Nanobody substitutions against a UPF0102 protein from Halobacteroidaceae

The target is the UPF0102 protein SAMN04488698_101250 from Halobacteroidaceae, possibly represented here by a single domain.

Target sequence: MLNKQELGKYGEEIATKYLKENSYQIVQRNYRCRFGEIDIIAYKDNYLIFVEVKTKQNDKFGSPQAEVNLRKQKKLQQLARYYISQNQDQNIDFRFDVIGIMYRGVEDYKLSHLENAFLV

Its site takes in a helix end at Lys20 and Glu21, a loop at Ser23 and Tyr24, and a strand running from Gln25 to Gln28. Beside these lie Tyr43, Asn46 and Leu48, then another helix ending at Asn87 and a loop from Gln88 to Ile92.

The binder is a nanobody of 125 residues, numbered sequentially along the chain.

Starting sequence: QVQLVESGGGSVQAGGSLRLSCAASGRTFSIAFMAWFRQAPGKERENVAVIAKNGRFTYYAESVKGRFTISRDNAKNTVYLQMNSLKPEDTAVYYCAAVTSAPYDLTDEEGWDYWGQGTQVTVSS

A model of the two together, with the target as the first chain:
């Protein structure tokens, strides 16, 4: 049985492997600053991609992606702009993605990837 | 293949500045990213900064943000690290690295194909 912290860790590992297999370059995981945190930052095709990972062990209350509300979206937008100001010397295109994982066990999961999950 | 040669290391007082250079030679047209890593005595090698071939993507480690700037001169196949406001904690051997096309973790040293020999930076208090 996995507690929430263990579940989140496995979900992030699954998401990371998925991104690498789909030709994303992982820039940073678990980025934290005083404004909050971002699960995965990736780079592909001249886009900087900010990834939120949602992991569940059952499907009682909807899909994992349904939990990125407007308040969370605004927080992630603030975090992304802060990250870009600290790391990028020039303008760069960026987007927000959500990876939902329904975890059923090691090697037994369902993954969905929503590109451009909300506007910048 | 690709060969990398670092230069510009040395000793400086805290608060000072240094500029490192890394000249690439060989099959440089295939380079997708270049980076600086560093290794302090008794510590593991860590990423400092990354730059894409077109110069638009950059990344900086938290410990150096606002103080270090990575840049490149494509005509000279050279990448630079401008290090300002240096601290004793910045003392390390600094390594240049390059990668051609692999979809790897850009901050993990195992994801980089080519390495220079390193240049020593020493910051005294």
């Amino acid at each position: 049985m996995l507690n929430k912290q263990e579940l989140g860790k496995y979900g992030e590992e699954i998401a990371t492997k998925y991104l690498k297999e789909n030709s994303y370059q992982i820039v940073q995981r678990n980025y934290r600053c005083r404004f909050g945190e971002i699960d995965i930052i990736a780079y592909k095709d001249n886009y900087l991609i900010f990834v939120e990972v949602k992991t569940k062990q059952n499907d009682k209350f909807g899909s994992p992606q349904a939990e990125v509300n407007l308040r969370k979206q605004k927080k992630l937008q603030q975090l992304a702009r802060y990250y870009i100001s600290q790391n990028q010397d020039q303008n760069i295109d960026f987007r927000f993605d959500v990876i939902g994982i329904m975890y059923r066990g090691v090697e037994d999961y369902k993954l969905s990837h929503l590109e451009n999950a909300f506007l910048v | 293949q690709v060969q990398l040669v670092e230069s510009g290391g040395g000793s400086v007082q805290a608060g000072g500045s240094l500029r490192l250079s890394c000249a690439a030679s060989g099959r440089t047209f295939s380079i997708a990213f270049m980076a600086w890593f560093r290794q302090a005595p008794g510590k593991e090698r860590e990423n400092v900064a990354v730059i894409a071939k077109n110069g638009r993507f950059t990344y900086y480690a938290e410990s150096v943000k606002g103080r270090f700037t990575i840049s490149r001169d494509n005509a000279k196949n050279t990448v630079y690290l401008q290090m300002n406001s240096l601290k004793p904690e910045d003392t390390a051997v600094y390594y240049c690295a390059a990668v051609t096309s692999a979809p790897y973790d850009l901050t993990d040293e195992e994801g980089w194909d080519y390495w220079g020999q390193g240049t020593q930076v020493t910051v005294s208090s």

At the start, the binder's CDR3 lies along target Ser23 to Ile26, and CDR1 Phe33 rests against target Gln25 and Tyr43. CDR2 and the adjoining framework cover target Val27, Tyr43, Leu48 and the stretch from Gln86 to Ile92. Each candidate is made from and compared with the template, meaning the best design so far. All structures and binding effects here are computed, and only experiments could confirm them.

Tyr104→Gly in CDR3 is predicted to strengthen binding greatly. The tyrosine only grazes target Gln25 and Ile26, whereas the glycine backbone hydrogen-bonds to Gln25 and pairs with the backbone of Ile26. Losing the side chain probably gives the loop the room and flexibility to settle against the target strand. This candidate becomes the template.

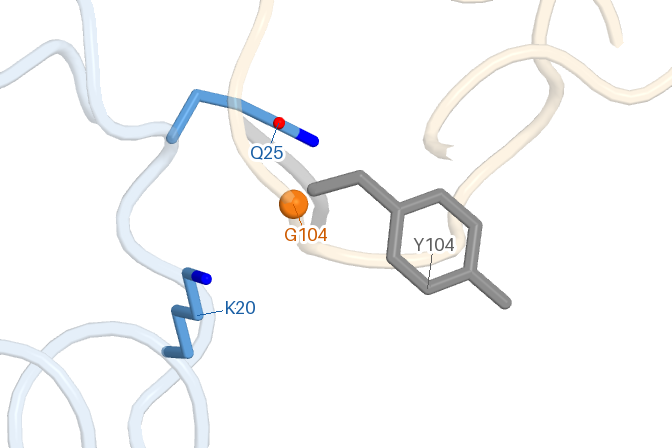
Binder Tyr104→Gly beside target Lys20 and Gln25, with the old side chain gray, the new one orange and target residues blue. The close-ups each come from a single predicted structure, whose polar contacts are dashed; the text counts only contacts that most of the models share.

Phe33→Ile/Pro103→Thr/Gly104→Lys underperforms badly in silico, and no reliable binding arrangement emerges. In the template, CDR1 Phe33 contacts target Gln25 and Tyr43, while CDR3 Pro103 lies against target Lys20 and Ser23. Putting a long side chain at binder position 104 may disturb the backbone pairing, but the three effects cannot be separated.

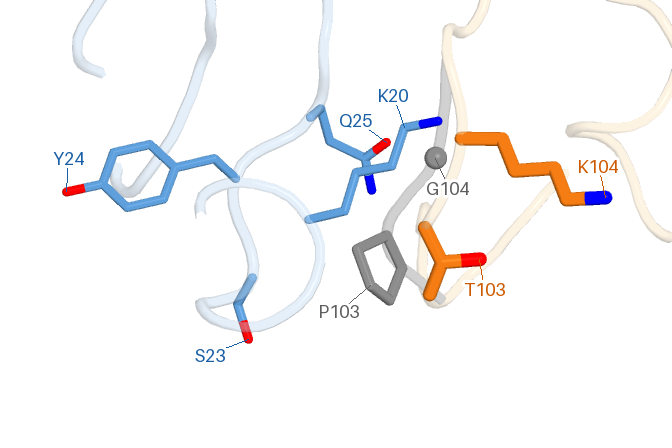
Binder Gly104→Lys/Pro103→Thr, laid onto the template's pose, with target Lys20, Ser23, Tyr24 and Gln25.

Ala32→Leu/Phe57→Leu/Gly104→Val is expected to be a much weaker binder, and its placement on the target is uncertain. CDR1 Ala32 has no consistent target contact, but CDR2 Phe57 sits against a hydrophobic patch of target Val27, Tyr43, Leu48 and Ile92. Leucine may cover that patch less well, and a branched valine may hinder the conformation that Gly104 allows.

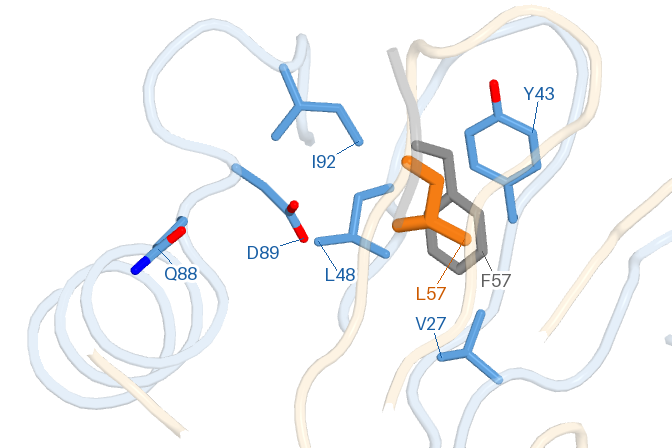
Binder Phe57→Leu with target Val27, Tyr43, Leu48, Gln88, Asp89 and Ile92.

With Arg56→Val/Phe57→Leu/Gly104→Val, predicted binding is sharply reduced, again without a dependable docked structure. In the template, CDR2 Arg56 only skims the target loop around Asn91. The substitutions at binder positions 57 and 104 are shared with the previous candidate, which makes them the likelier causes, though neither is isolated.

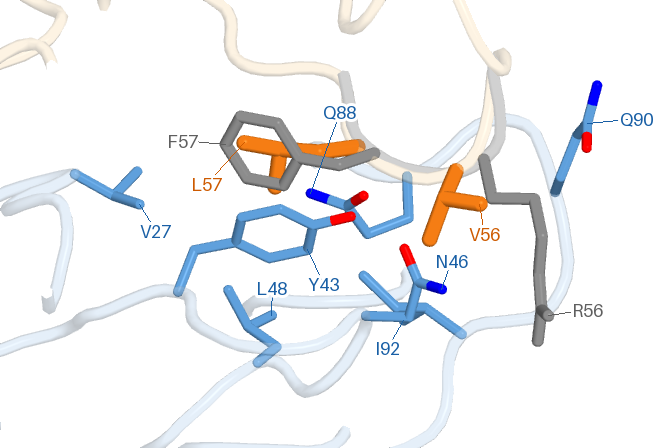
Binder Phe57→Leu/Arg56→Val with target Val27, Tyr43, Asn46, Leu48, Gln88, Gln90 and Ile92.

Arg56→Ile/Ala102→Asp/Thr107→Gln outperforms the template in silico. Ile56 makes a hydrophobic contact with target Ile92, where the arginine was only loosely engaged. In CDR3, Asp102 keeps the alanine's backbone hydrogen bond to target Gln25, and the longer Gln107 reaches the backbone of target Val27 to make a hydrogen bond that threonine lacked.

Elsewhere, the binder's Gly55 backbone bonds to target Gln90 and its Lys65 meets target Gln86, while its Thr58 loses a bond to the target Asp89 backbone. No single substitution can take the credit, and all three enter the template.

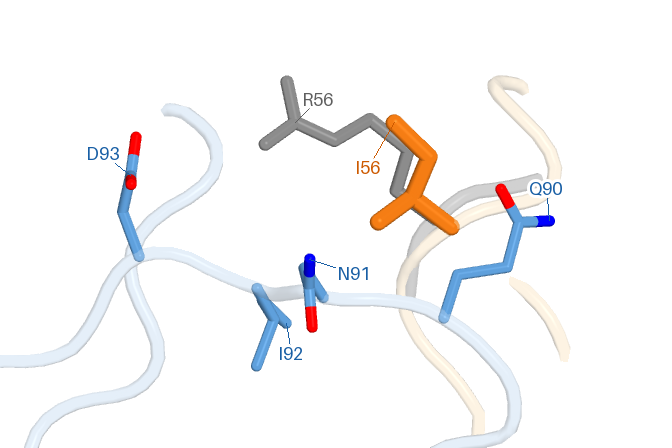
Binder Arg56→Ile with target Gln90, Asn91, Ile92 and Asp93.

Thr58→Asn in CDR2 is predicted to weaken binding markedly. The backbone hydrogen bond to target Gln88 survives, but the side-chain bond to the backbone of target Asn87 is lost. Asparagine is also polar, so the position appears to depend on exactly where threonine holds its hydroxyl.

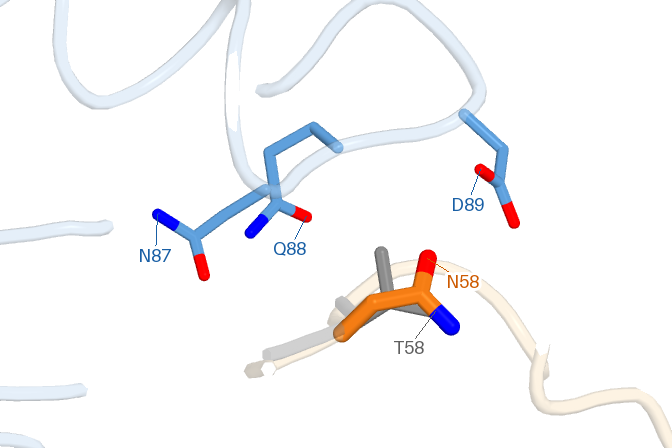
Binder Thr58→Asn with target Asn87, Gln88 and Asp89.

Phe57→Trp/Tyr59→Leu/Asp105→Leu falls far below the template in silico and cannot be placed with confidence. Besides enlarging the ring on the hydrophobic patch, it replaces CDR2 Tyr59, which contacts target Val27. It also removes CDR3 Asp105, which in this template lies against target Ile26 and forms a salt bridge with target Lys20. Any of these changes could contribute.

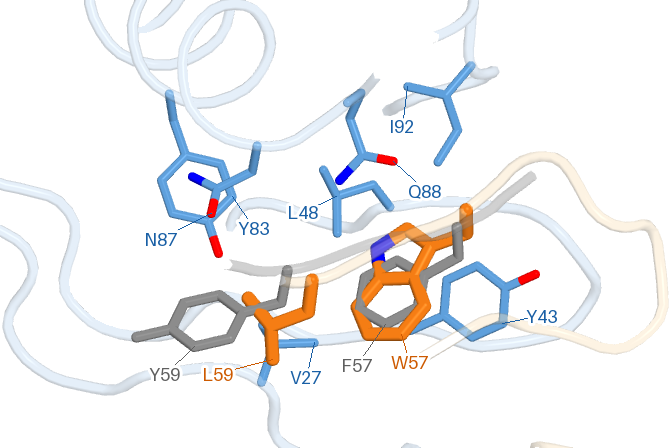
Binder Phe57→Trp/Tyr59→Leu with target Val27, Tyr43, Leu48, Tyr83, Asn87, Gln88 and Ile92.

Thr58→Tyr is expected to bind much more weakly. The ring contacts target Asp89 and the backbone bond to target Gln88 remains, but, as with asparagine, the side-chain bond to target Asn87 disappears. Binder Gly55 and Tyr60 lose their backbone bonds to target Gln90 and Asn87, and binder Tyr59 leaves target Val27. New contacts from binder Phe57 to target Gln88 and from binder Lys65 to target Asn87 apparently do not compensate. The bulky ring seems to shift the neighboring segment.

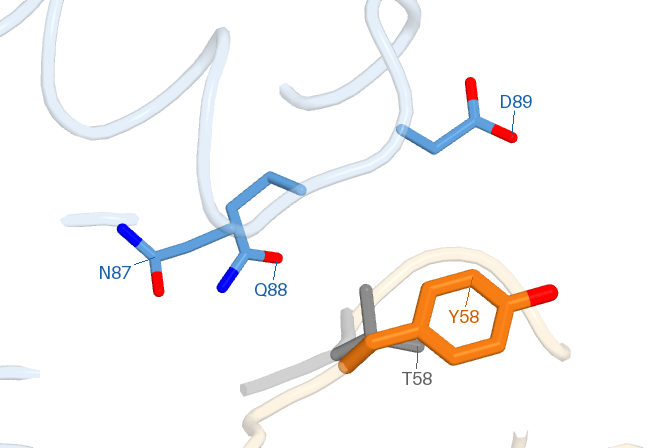
Binder Thr58→Tyr with target Asn87, Gln88 and Asp89.

With Pro103→Arg in CDR3, predicted binding is improved. Proline lay against target Lys20 and Ser23. Arginine keeps the Ser23 contact, reaches the backbone of target Glu21 with its side chain, and hydrogen-bonds to target Gln25 through its own backbone. Unlike proline, it has a backbone NH to donate, which may help the loop fit. The backbone bond to target Gln25 from binder Asp102 gives way to one from Ser101, and binder Gly104 now also pairs with the target Tyr24 backbone. Arg103 is carried into the template.

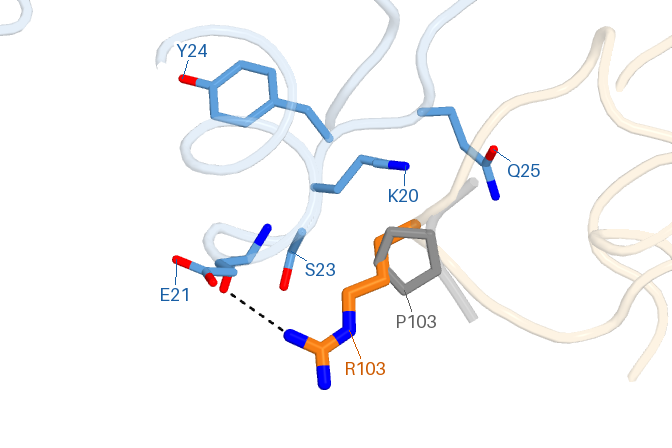
Binder Pro103→Arg with target Lys20, Glu21, Ser23, Tyr24 and Gln25.

Phe33→Tyr/Gly55→Leu/Leu106→Tyr is predicted to weaken binding severely and yields no trustworthy complex. Each substitution enlarges a residue already at the interface. Binder Phe33 contacts target Gln25 and Tyr43, binder Gly55 bonds to target Gln90, and CDR3 Leu106 lies over target Gln25 and Val27 while pairing with the Ile26 backbone. Crowding is plausible, but its source cannot be singled out.

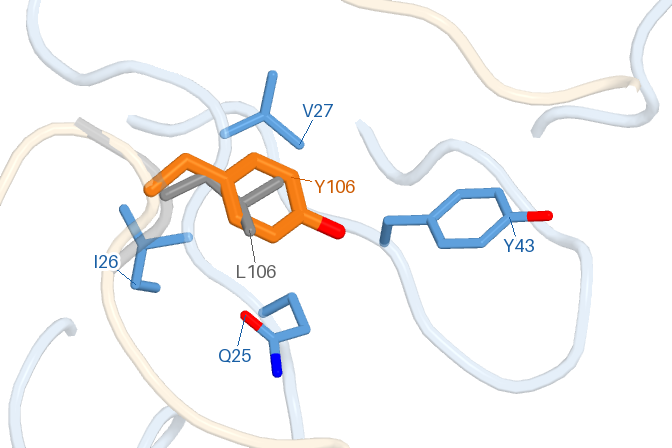
Binder Leu106→Tyr with target Gln25, Ile26, Val27 and Tyr43.

Asp102→Ser in CDR3 underperforms by a wide margin in silico. The aspartate hardly engages the target, while serine hydrogen-bonds to target Gln25 and binder Asp105 regains its salt bridge with target Lys20. However, binder Ser101 and Arg103 both lose their backbone bonds to target Gln25, and Arg103 leaves target Ser23. In this template, Asp102 may help shape the loop for its neighbors.

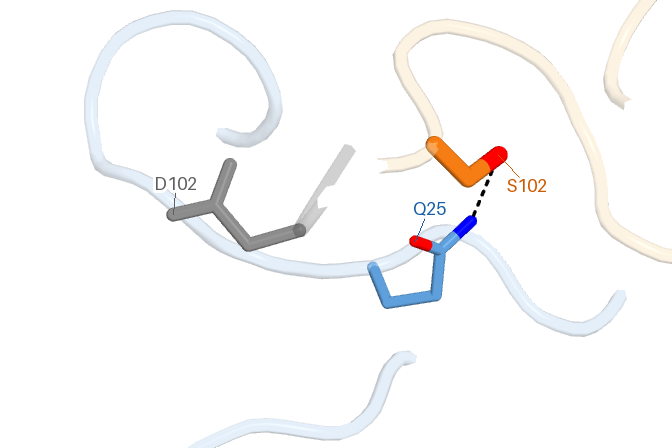
Binder Asp102→Ser with target Gln25, the old binder laid onto the new pose.

Ala52→Ser in CDR2 leaves predicted binding essentially unchanged. Both small side chains sit at the fringe of target Tyr43, and the added hydroxyl finds no steady partner on the target. The template keeps alanine.

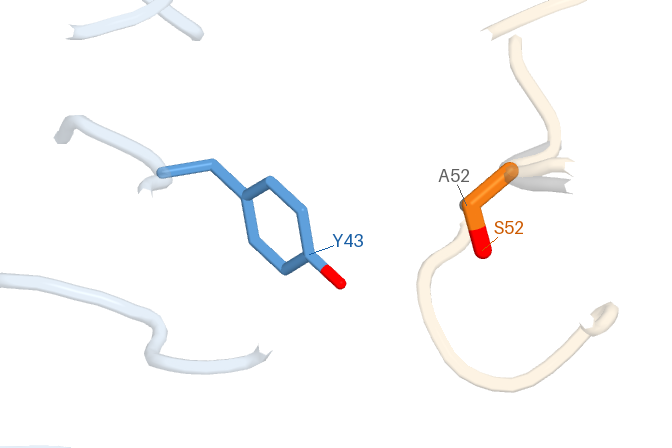
Binder Ala52→Ser with target Tyr43.

Ser101→Asp in CDR3 is expected to give a weaker binder. The backbone hydrogen bond to target Gln25 fades to a marginal contact. A second negative charge, next to binder Asp102, may nudge this part of the loop out of position.

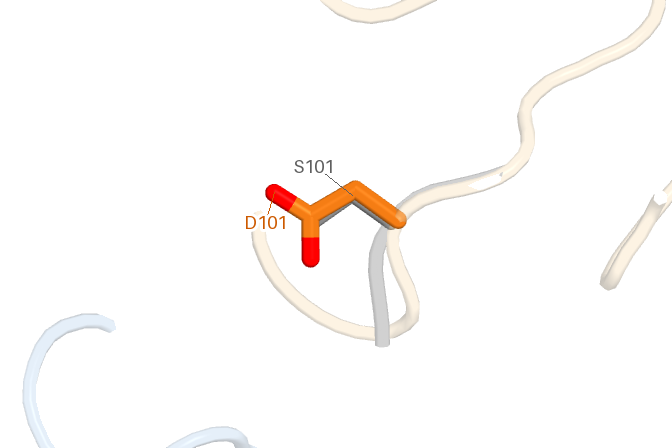
Binder Ser101→Asp, with no target residue close enough to be drawn.

For Asp105→Ala, predicted binding is greatly reduced. Alanine loses most of the aspartate's contact with target Ile26. Binder Ser101 also loses its bond to target Gln25, Arg103 its contact with target Ser23, and Gly104 its pairing with target Tyr24. This template has no salt bridge to target Lys20 to lose, so Asp105 more likely matters for supporting the conformation of CDR3.

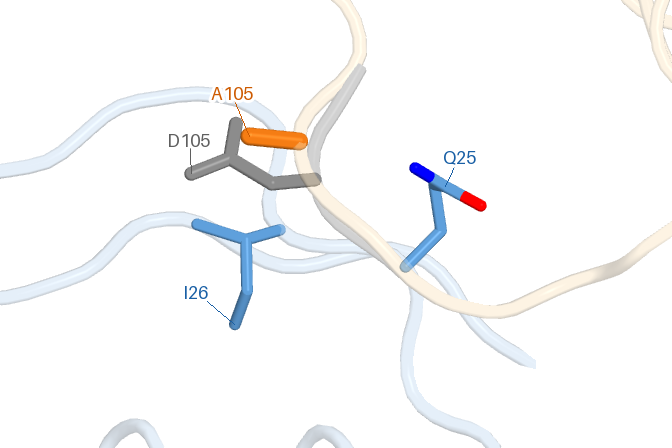
Binder Asp105→Ala with target Gln25 and Ile26.

Arg103→Tyr/Asp105→Ile/Leu106→Ile performs far worse than the template in silico. Both isoleucines keep their predecessors' contacts along target Gln25 to Val27. Tyr103, however, rests against target Lys20 and gives up the arginine's interactions with target Glu21, Ser23 and Gln25. Binder Ser101 and Gly104 lose their bonds to target Gln25 and Tyr24, just as they did with Asp105→Ala. That suggests contact with target Ile26 is not all the aspartate provides, although the substitution at 103 could also be responsible.

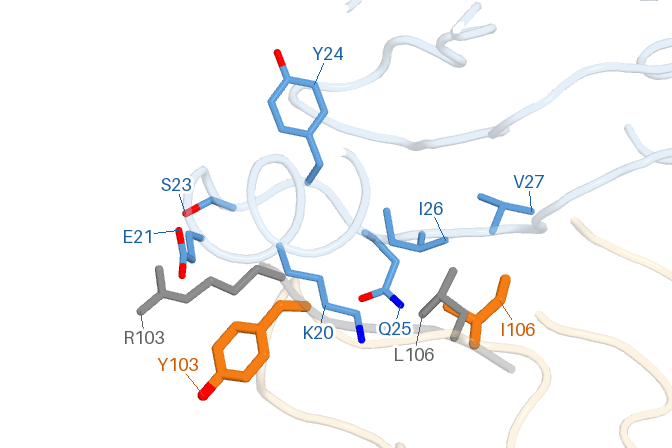
Binder Arg103→Tyr/Leu106→Ile with target Lys20, Glu21 and Ser23 through Val27.

With Glu109→Pro in CDR3, predicted binding stays about level. Neither residue has a lasting contact with the target, and the loop appears to tolerate proline here. The substitution is not carried forward.

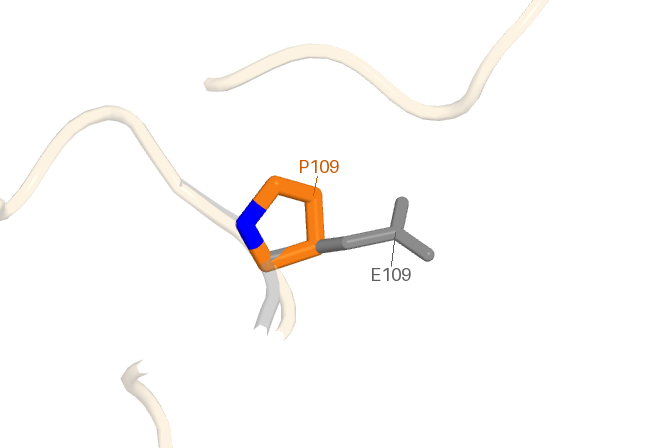
Binder Glu109→Pro, with no target residue near enough to be drawn.

Phe57→Leu/Thr58→Ser/Asp105→Leu is expected to be a far weaker binder, with no settled position on the target. It removes the ring from the hydrophobic patch, trims the threonine that bonds to target Asn87, and replaces the aspartate beside target Ile26. Serine retains a hydroxyl, but this combination cannot show whether it would suffice at position 58.

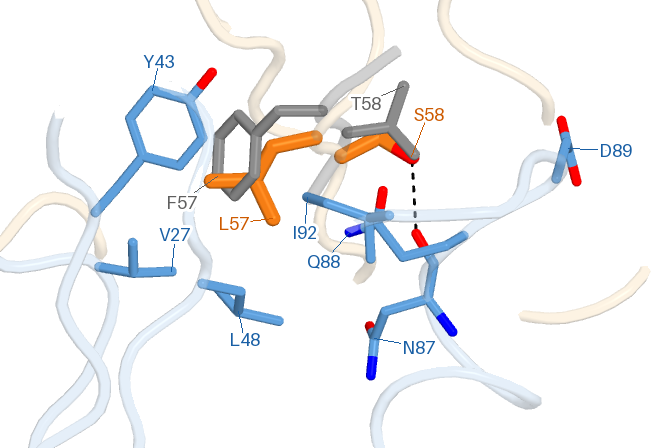
Binder Phe57→Leu/Thr58→Ser with target Val27, Tyr43, Leu48, Asn87, Gln88, Asp89 and Ile92.

Leu106→Ser is predicted to weaken binding drastically, and this change alone leaves the docking uncertain. Serine could in principle pair with the target Ile26 backbone, but it lacks the nonpolar bulk that leucine lays over target Gln25 and Val27. That side chain probably anchors the backbone pairing.

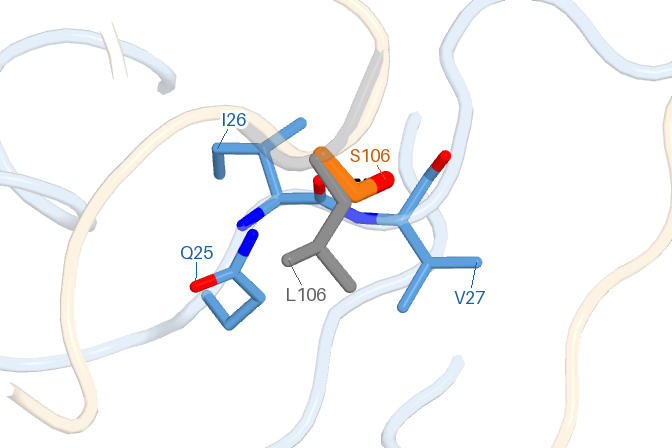
Binder Leu106→Ser with target Gln25, Ile26 and Val27.

The best design overall carries Arg56→Ile/Ala102→Asp/Pro103→Arg/Tyr104→Gly/Thr107→Gln. It is predicted to bind far more strongly than the starting nanobody, and its interface is modelled with confidence.

Final sequence: QVQLVESGGGSVQAGGSLRLSCAASGRTFSIAFMAWFRQAPGKERENVAVIAKNGIFTYYAESVKGRFTISRDNAKNTVYLQMNSLKPEDTAVYYCAAVTSDRGDLQDEEGWDYWGQGTQVTVSS

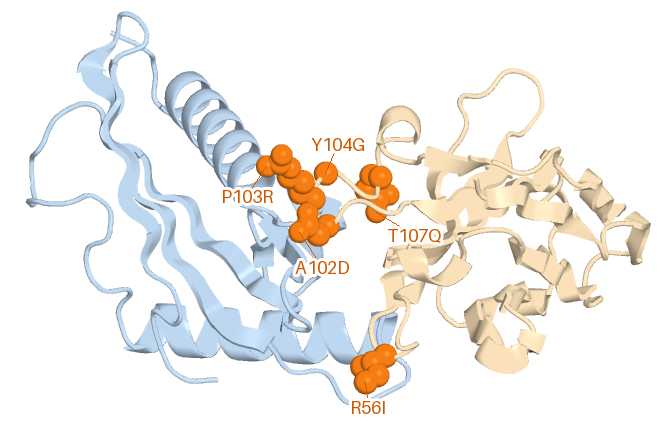
The whole final complex, with the target pale blue, the binder pale orange and side chains that differ from the start as orange spheres.

The predictions favor a binder whose CDR3 runs closely along target Tyr24 to Val27, making backbone hydrogen bonds around Gln25 and Ile26. Glycine at binder position 104 appears to permit that approach, leucine at 106 supplies a hydrophobic anchor, and arginine at 103 extends to the target Glu21 backbone. Ser101, Asp102 and Asp105 seem to hold the loop in register despite modest direct contacts. Gln107 adds a bond to the target Val27 backbone, though its own contribution is untested.

In CDR2, the predictions favor threonine at 58 for the target Asn87 backbone. They also support keeping Phe57 on the patch formed by target Val27, Tyr43, Leu48 and Ile92, along with Phe33, Gly55, Ile56 and Tyr59, although these positions were changed only in combinations. Binder positions 52 and 109 tolerate the substitutions tried. The changes to avoid are a bulky residue at 104, a small polar one at 106, aspartate at 101, loss of the aspartates at 102 or 105, and larger side chains at 58. A new contact is unlikely to help if it costs the surrounding backbone hydrogen bonds.